Designing a minibinder against RecX from Sunxiuqinia

How does a small helical protein grip a surface that is both charged and greasy? Our site on the regulatory protein RecX mixes acidic side chains with exposed methionine, leucine and valine. A binder has to cover the nonpolar patches while leaving the charges with partners or with water.

The target sequence, possibly a single domain, is: MEMTSKQSEVFYRAAAICSRAEKCSTDILTKLAQWEVDEMDAGVVLEQLIAEKYVDDERFARSFVKDKFRFNKWGKIKIAYQLRAKRIDSNTIETAMNEIDDEAYRETLIELIAEKNKSVKGSNSYDRKAKLIRFAQARGFEMDLIYQAMAEVLK

Our 67-residue starting binder is: MSAVERLRRLFRRARRMNGALKDHLLRILVRAAASSDGRRRRRALALARRRLGEEGEEAFRRLVRES

Every structure and binding effect here is a computed estimate, which only experiments could confirm.

At the outset, the binder's second helix lays A20, L21, H24 and I28 against the target, while arginines on its second and third helices pair with target D38, E39 and E47. Each variant mutates the current lead, the best design so far, and is compared with it.

Variant 1. N18S is predicted to bind better. In the loop before the binder's second helix, asparagine hydrogen-bonds to target S25 and D57, whereas serine keeps only the bond to S25. Since a bond is lost, the benefit may come from a smaller side chain fitting more easily. We carry S18 forward.

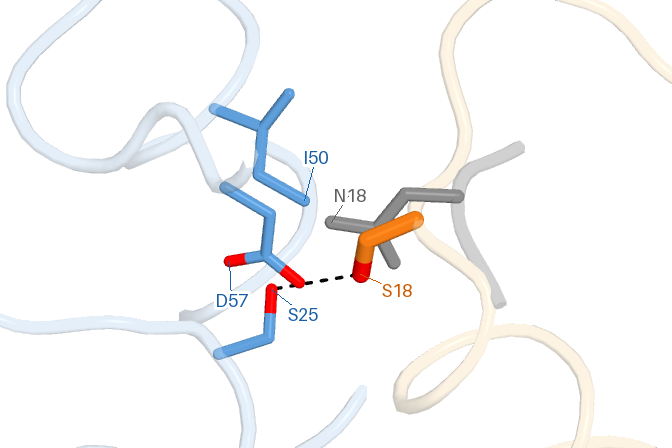
N18S beside target S25, I50 and D57, with the old side chain gray, the new one orange and target residues blue. Dashes in these pictures mark polar contacts in a single prediction; the text follows the consensus of the predictions, so the two can differ.

Variant 2. R50I, on the binder's third helix, is predicted to bind worse. Neither side chain touches the target consistently, and binder R51 gains packing against target M1, so the contacts do not explain the decline. Arginine stays.

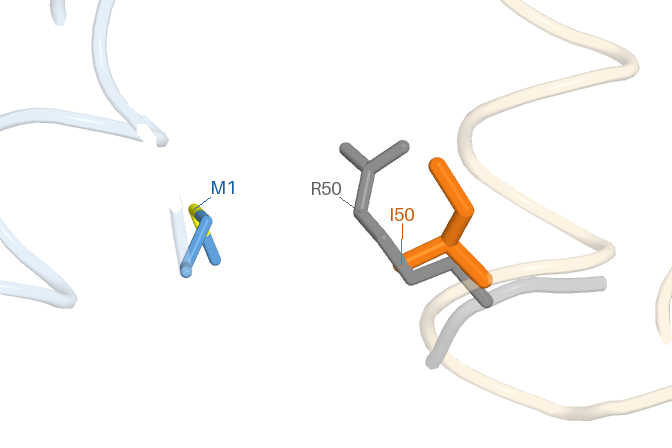
R50I with target M1.

Variant 3. With S18D and D23A, predicted binding is worse. Aspartate at 18 still hydrogen-bonds to target S25, but brings a negative charge near target D57, which probably repels it. Alanine at 23 gives up a glancing contact with target R87, and binder L21 leaves target G43. Either mutation could be responsible.

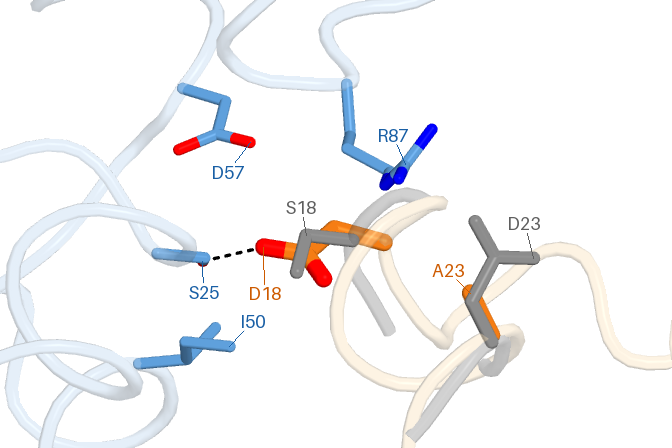
S18D and D23A with target S25, D57 and R87.

Variant 4. G19M is predicted to bind better and becomes the current lead. Glycine, at the start of the second helix, only grazes target R87. Methionine packs against both R87 and D89 in that target loop, plausibly because its flexible chain can lie along their carbon atoms. Binder R50 also gains a salt bridge to target E47.

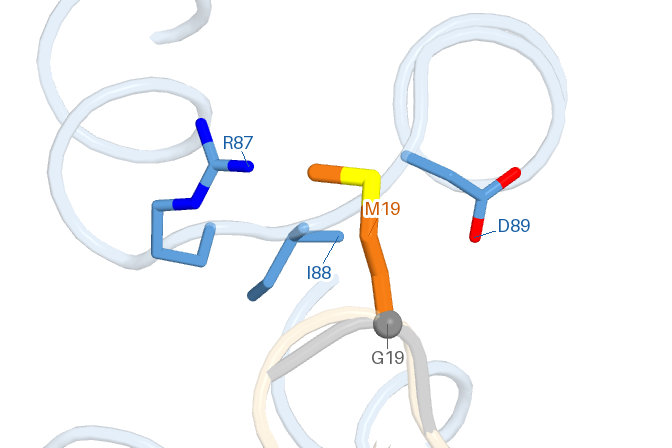
G19M beside target R87, I88 and D89.

Variant 5. Combining M19E with H24L gives worse predicted binding. Glutamate still packs on target R87 and D89. Leucine keeps the histidine's contacts with target L29 and E39 and adds A42, but the hydrogen bond to the E39 backbone disappears. Binder R27 gains a salt bridge to target E39, while binder R40 and R43 lose theirs to E39 and D38. These polar losses may outweigh the added packing.

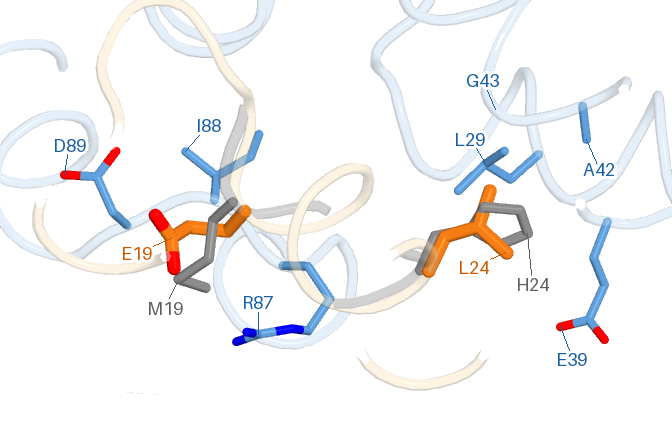
M19E and H24L with target L29, E39, A42, R87 and D89.

Variant 6. S18Q with I28Y is predicted to bind far worse. The model cannot place this binder reliably, so we have no new contacts to read. Both mutations add bulk, one beside target S25 and the other against target E39 and M40, and crowding at either is possible.

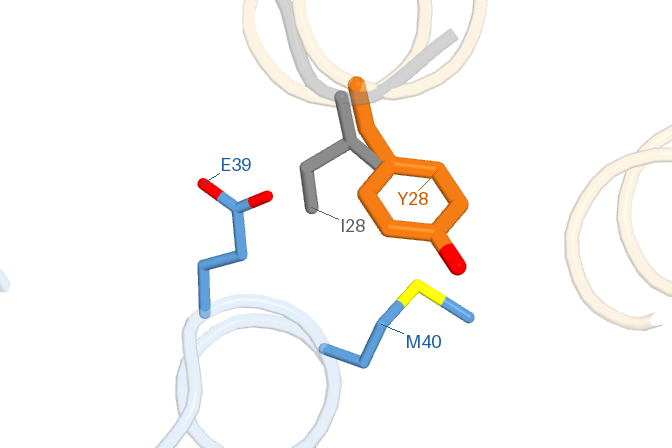
I28Y near target E39 and M40, with the variant laid onto the earlier design's pose.

Variant 7. For R16Q plus A20Q, predicted binding is far worse, and the binder's position is uncertain. In the current lead, loop residue R16 merely brushes target I50 and A51, while A20 rests on target S25. That closer contact makes position 20 the likelier source, though this pair cannot settle it.

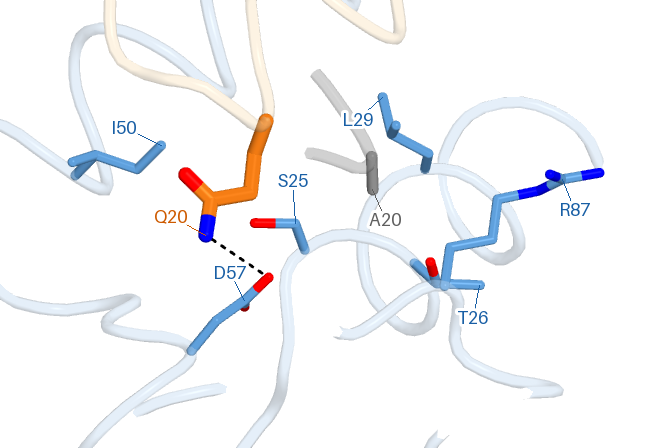
A20Q with target S25, T26, L29 and D57.

Variant 8. A20Q alone is predicted to bind far worse. Glutamine still meets target S25 and even hydrogen-bonds to target D57, but its neighbors suffer: binder S18, M19 and L21 lose their contacts with target S25, R87 and L46, respectively. Binder R27 also approaches the like-charged target R87. The longer side chain seems to pry the helix out of place.

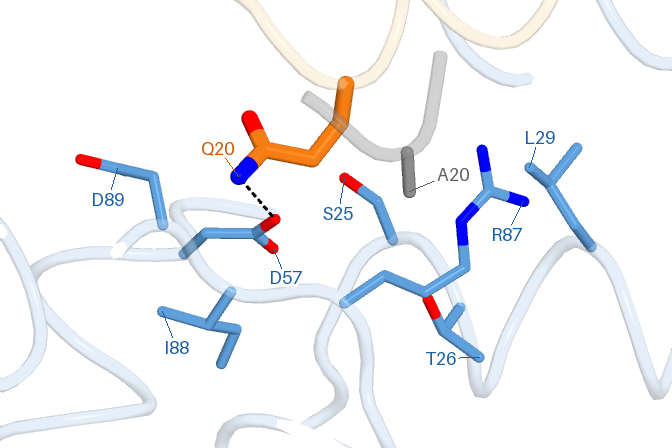
A20Q amid target S25, D57 and R87.

Variant 9. H24N and R51H together are predicted to bind far worse. Asparagine keeps target L29 but loses both the packing and the backbone hydrogen bond at target E39. Histidine at 51 still packs on target E47, with a hydrogen bond replacing the salt bridge. A new salt bridge from binder R27 to target E39 apparently cannot compensate.

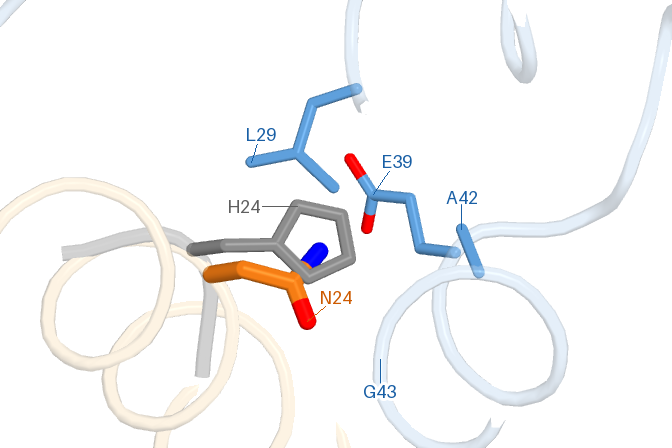
H24N with target L29, E39, A42 and G43.

Variant 10. M19L with H24Y leaves predicted binding about the same. Leucine holds target D89 but loses R87. Tyrosine preserves the histidine's contacts, including the backbone hydrogen bond, and adds target A42 and G43. Binder R43 gains a salt bridge to target D41, while binder A20, L21 and L47 each shed some packing. Gains and losses may cancel, and we keep the current lead.

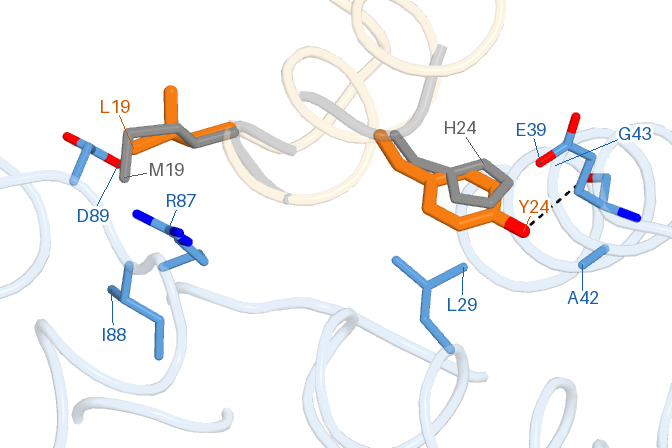
M19L and H24Y with target L29, E39, A42, G43, R87 and D89.

Variant 11. R16G with I28T is predicted to bind better, and both are carried forward. Glycine only skims target I50, and the smaller, more polar threonine keeps the isoleucine's packing on target E39 and M40. Binder R43 gains a salt bridge to target D41, while binder L47 leaves target M40. Less bulk may let the binder settle differently, but we cannot apportion the credit.

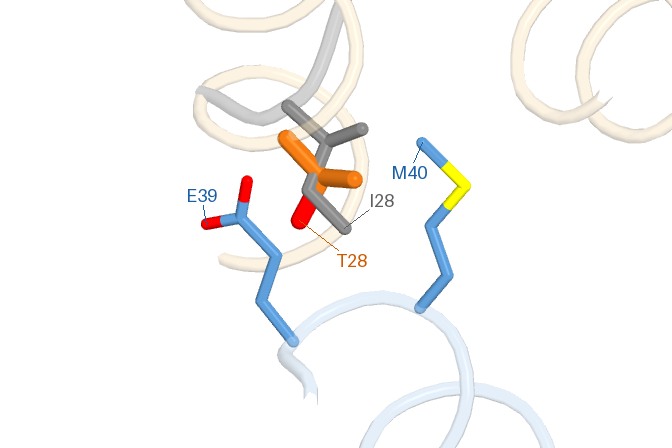
I28T against target E39 and M40.

Variant 12. S18W is predicted to bind far worse, with no dependable placement of the binder. Tryptophan replaces a compact hydrogen-bond partner for target S25 with a large ring system. Together with the other substitutions at 18, this suggests that space here is limited.

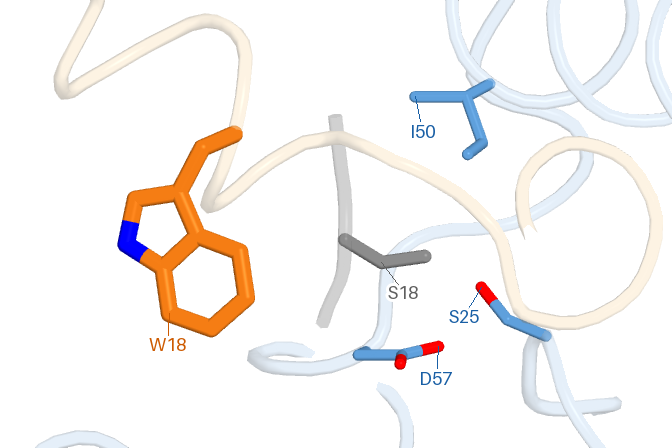
S18W near target S25, I50 and D57, with the variant laid onto the earlier design's pose.

Variant 13. With A20F and R50V, predicted binding is far worse. Phenylalanine reaches beyond target S25 to T26, L29, L46 and R87, yet binder S18 loses its hydrogen bond and binder M19 comes off the target loop. Valine forfeits the arginine's salt bridge to target E47. Both may contribute, though the disturbance around position 20 echoes A20Q.

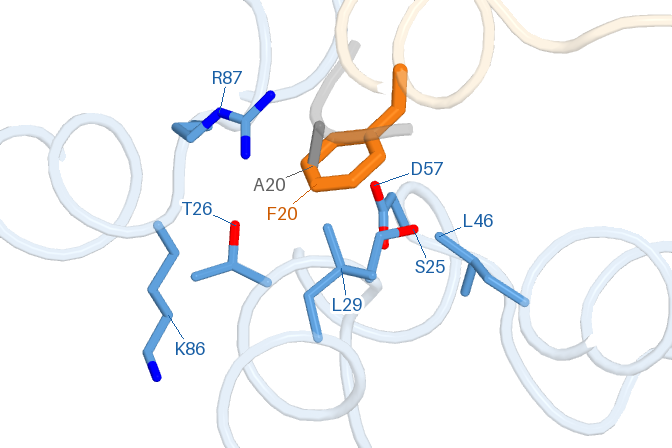
A20F among target S25, T26, L29, L46 and R87.

Variant 14. L21F is predicted to bind far worse. On the second helix, leucine nestles against target G43, L46, E47 and I50, and phenylalanine keeps all but I50. Binder L47 regains target M40, but binder R50 loses its salt bridge to target E47 and binder R51 its packing there. The rigid ring probably fits this surface poorly.

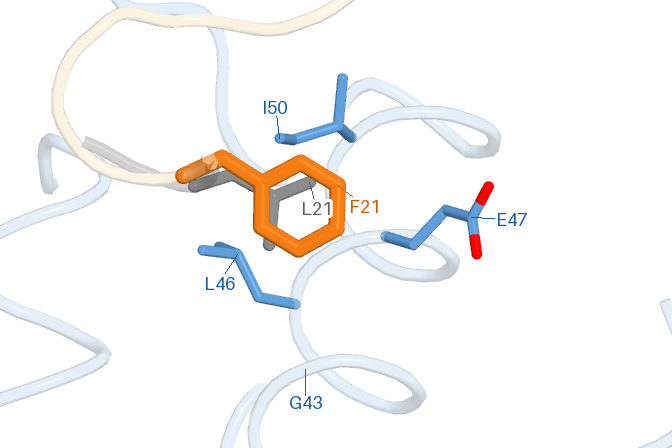
L21F against target G43, L46, E47 and I50.

Variant 15. Pairing H24R with A32G makes predicted binding far worse, and no trustworthy complex emerges. Arginine may not reproduce the histidine's fit between target L29 and E39. Glycine replaces an alanine that hardly reaches target M40, and could loosen the second helix. We cannot separate these possibilities.

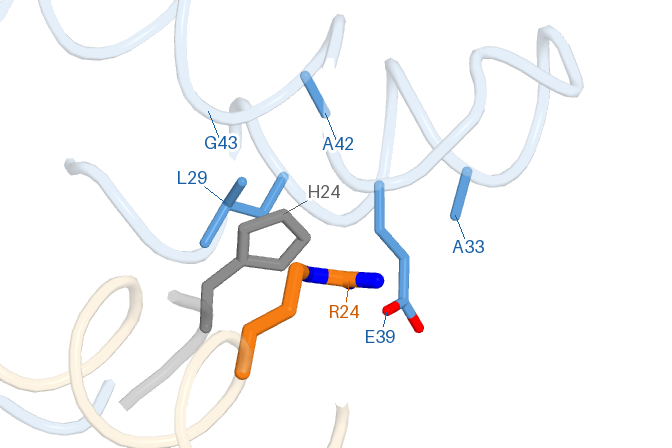
H24R with target L29, A33, E39 and A42.

Variant 16. A44G with R51F, both on the third helix, is predicted to bind better and becomes the current lead. Position 44 remains at the fringe of target M40. Phenylalanine gives up the salt bridge to target E47 but packs on both E47 and V44. Binder R40 gains a salt bridge to target D38, binder R40 and L47 pack on target M40, and binder R50 loses its bridge to E47. Better nonpolar coverage may explain the gain, though neither mutation is tested alone.

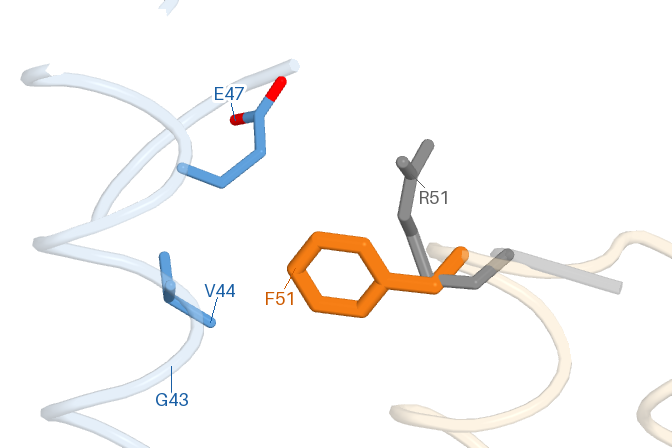
R51F beside target G43, V44 and E47.

Variant 17. A20Q with R43W is predicted to bind far worse, and the model finds no convincing arrangement. Tryptophan removes the charge with which binder R43 pairs with target D38 and D41 while packing on M40. But A20Q is already damaging alone, so the tryptophan's own effect is unknown.

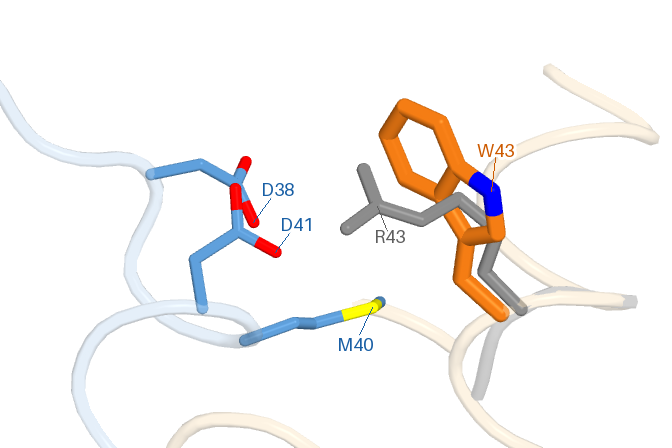
R43W near target D38, M40 and D41, with the variant laid onto the earlier design's pose.

Our best design is variant 16, carrying R16G, N18S, G19M, I28T, A44G and R51F. It is predicted to bind far better than the start, with a confidently modelled interface.

Its sequence is: MSAVERLRRLFRRARGMSMALKDHLLRTLVRAAASSDGRRRRRGLALARRFLGEEGEEAFRRLVRES

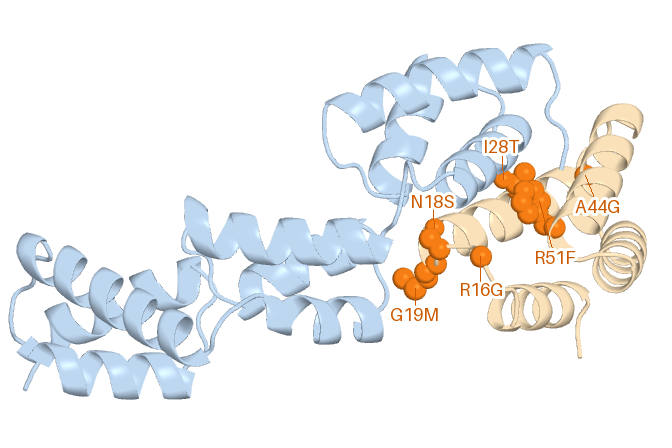
The final complex, with the target pale blue, the binder pale orange and side chains that differ from the start as orange spheres.

So what does this target want? The predictions favor small binder residues beside target S25: serine at 18 for a hydrogen bond and alanine at 20 for close packing. They favor methionine at 19 along target R87 and D89, and leucine at 21 against target G43, L46, E47 and I50. Binder position 24 seems to suit a ring that packs on target L29 and E39 while a hydrogen bond holds the E39 backbone, as with histidine and perhaps tyrosine.

In the final model, binder R31, R40 and R43 meet the target's acidic D38, E39 and D41, and binder D23 pairs with target R87. Binder T28 and L47 help cover target M40, F51 covers target V44 and E47, and R50 reaches target M1, V44 and the E2 backbone.

The predictions argue against bulk at binder positions 18 and 20, phenylalanine at 21 and, more tentatively, negative charge near target D57. Above all, they favor side chains that fit without costing their neighbors' contacts.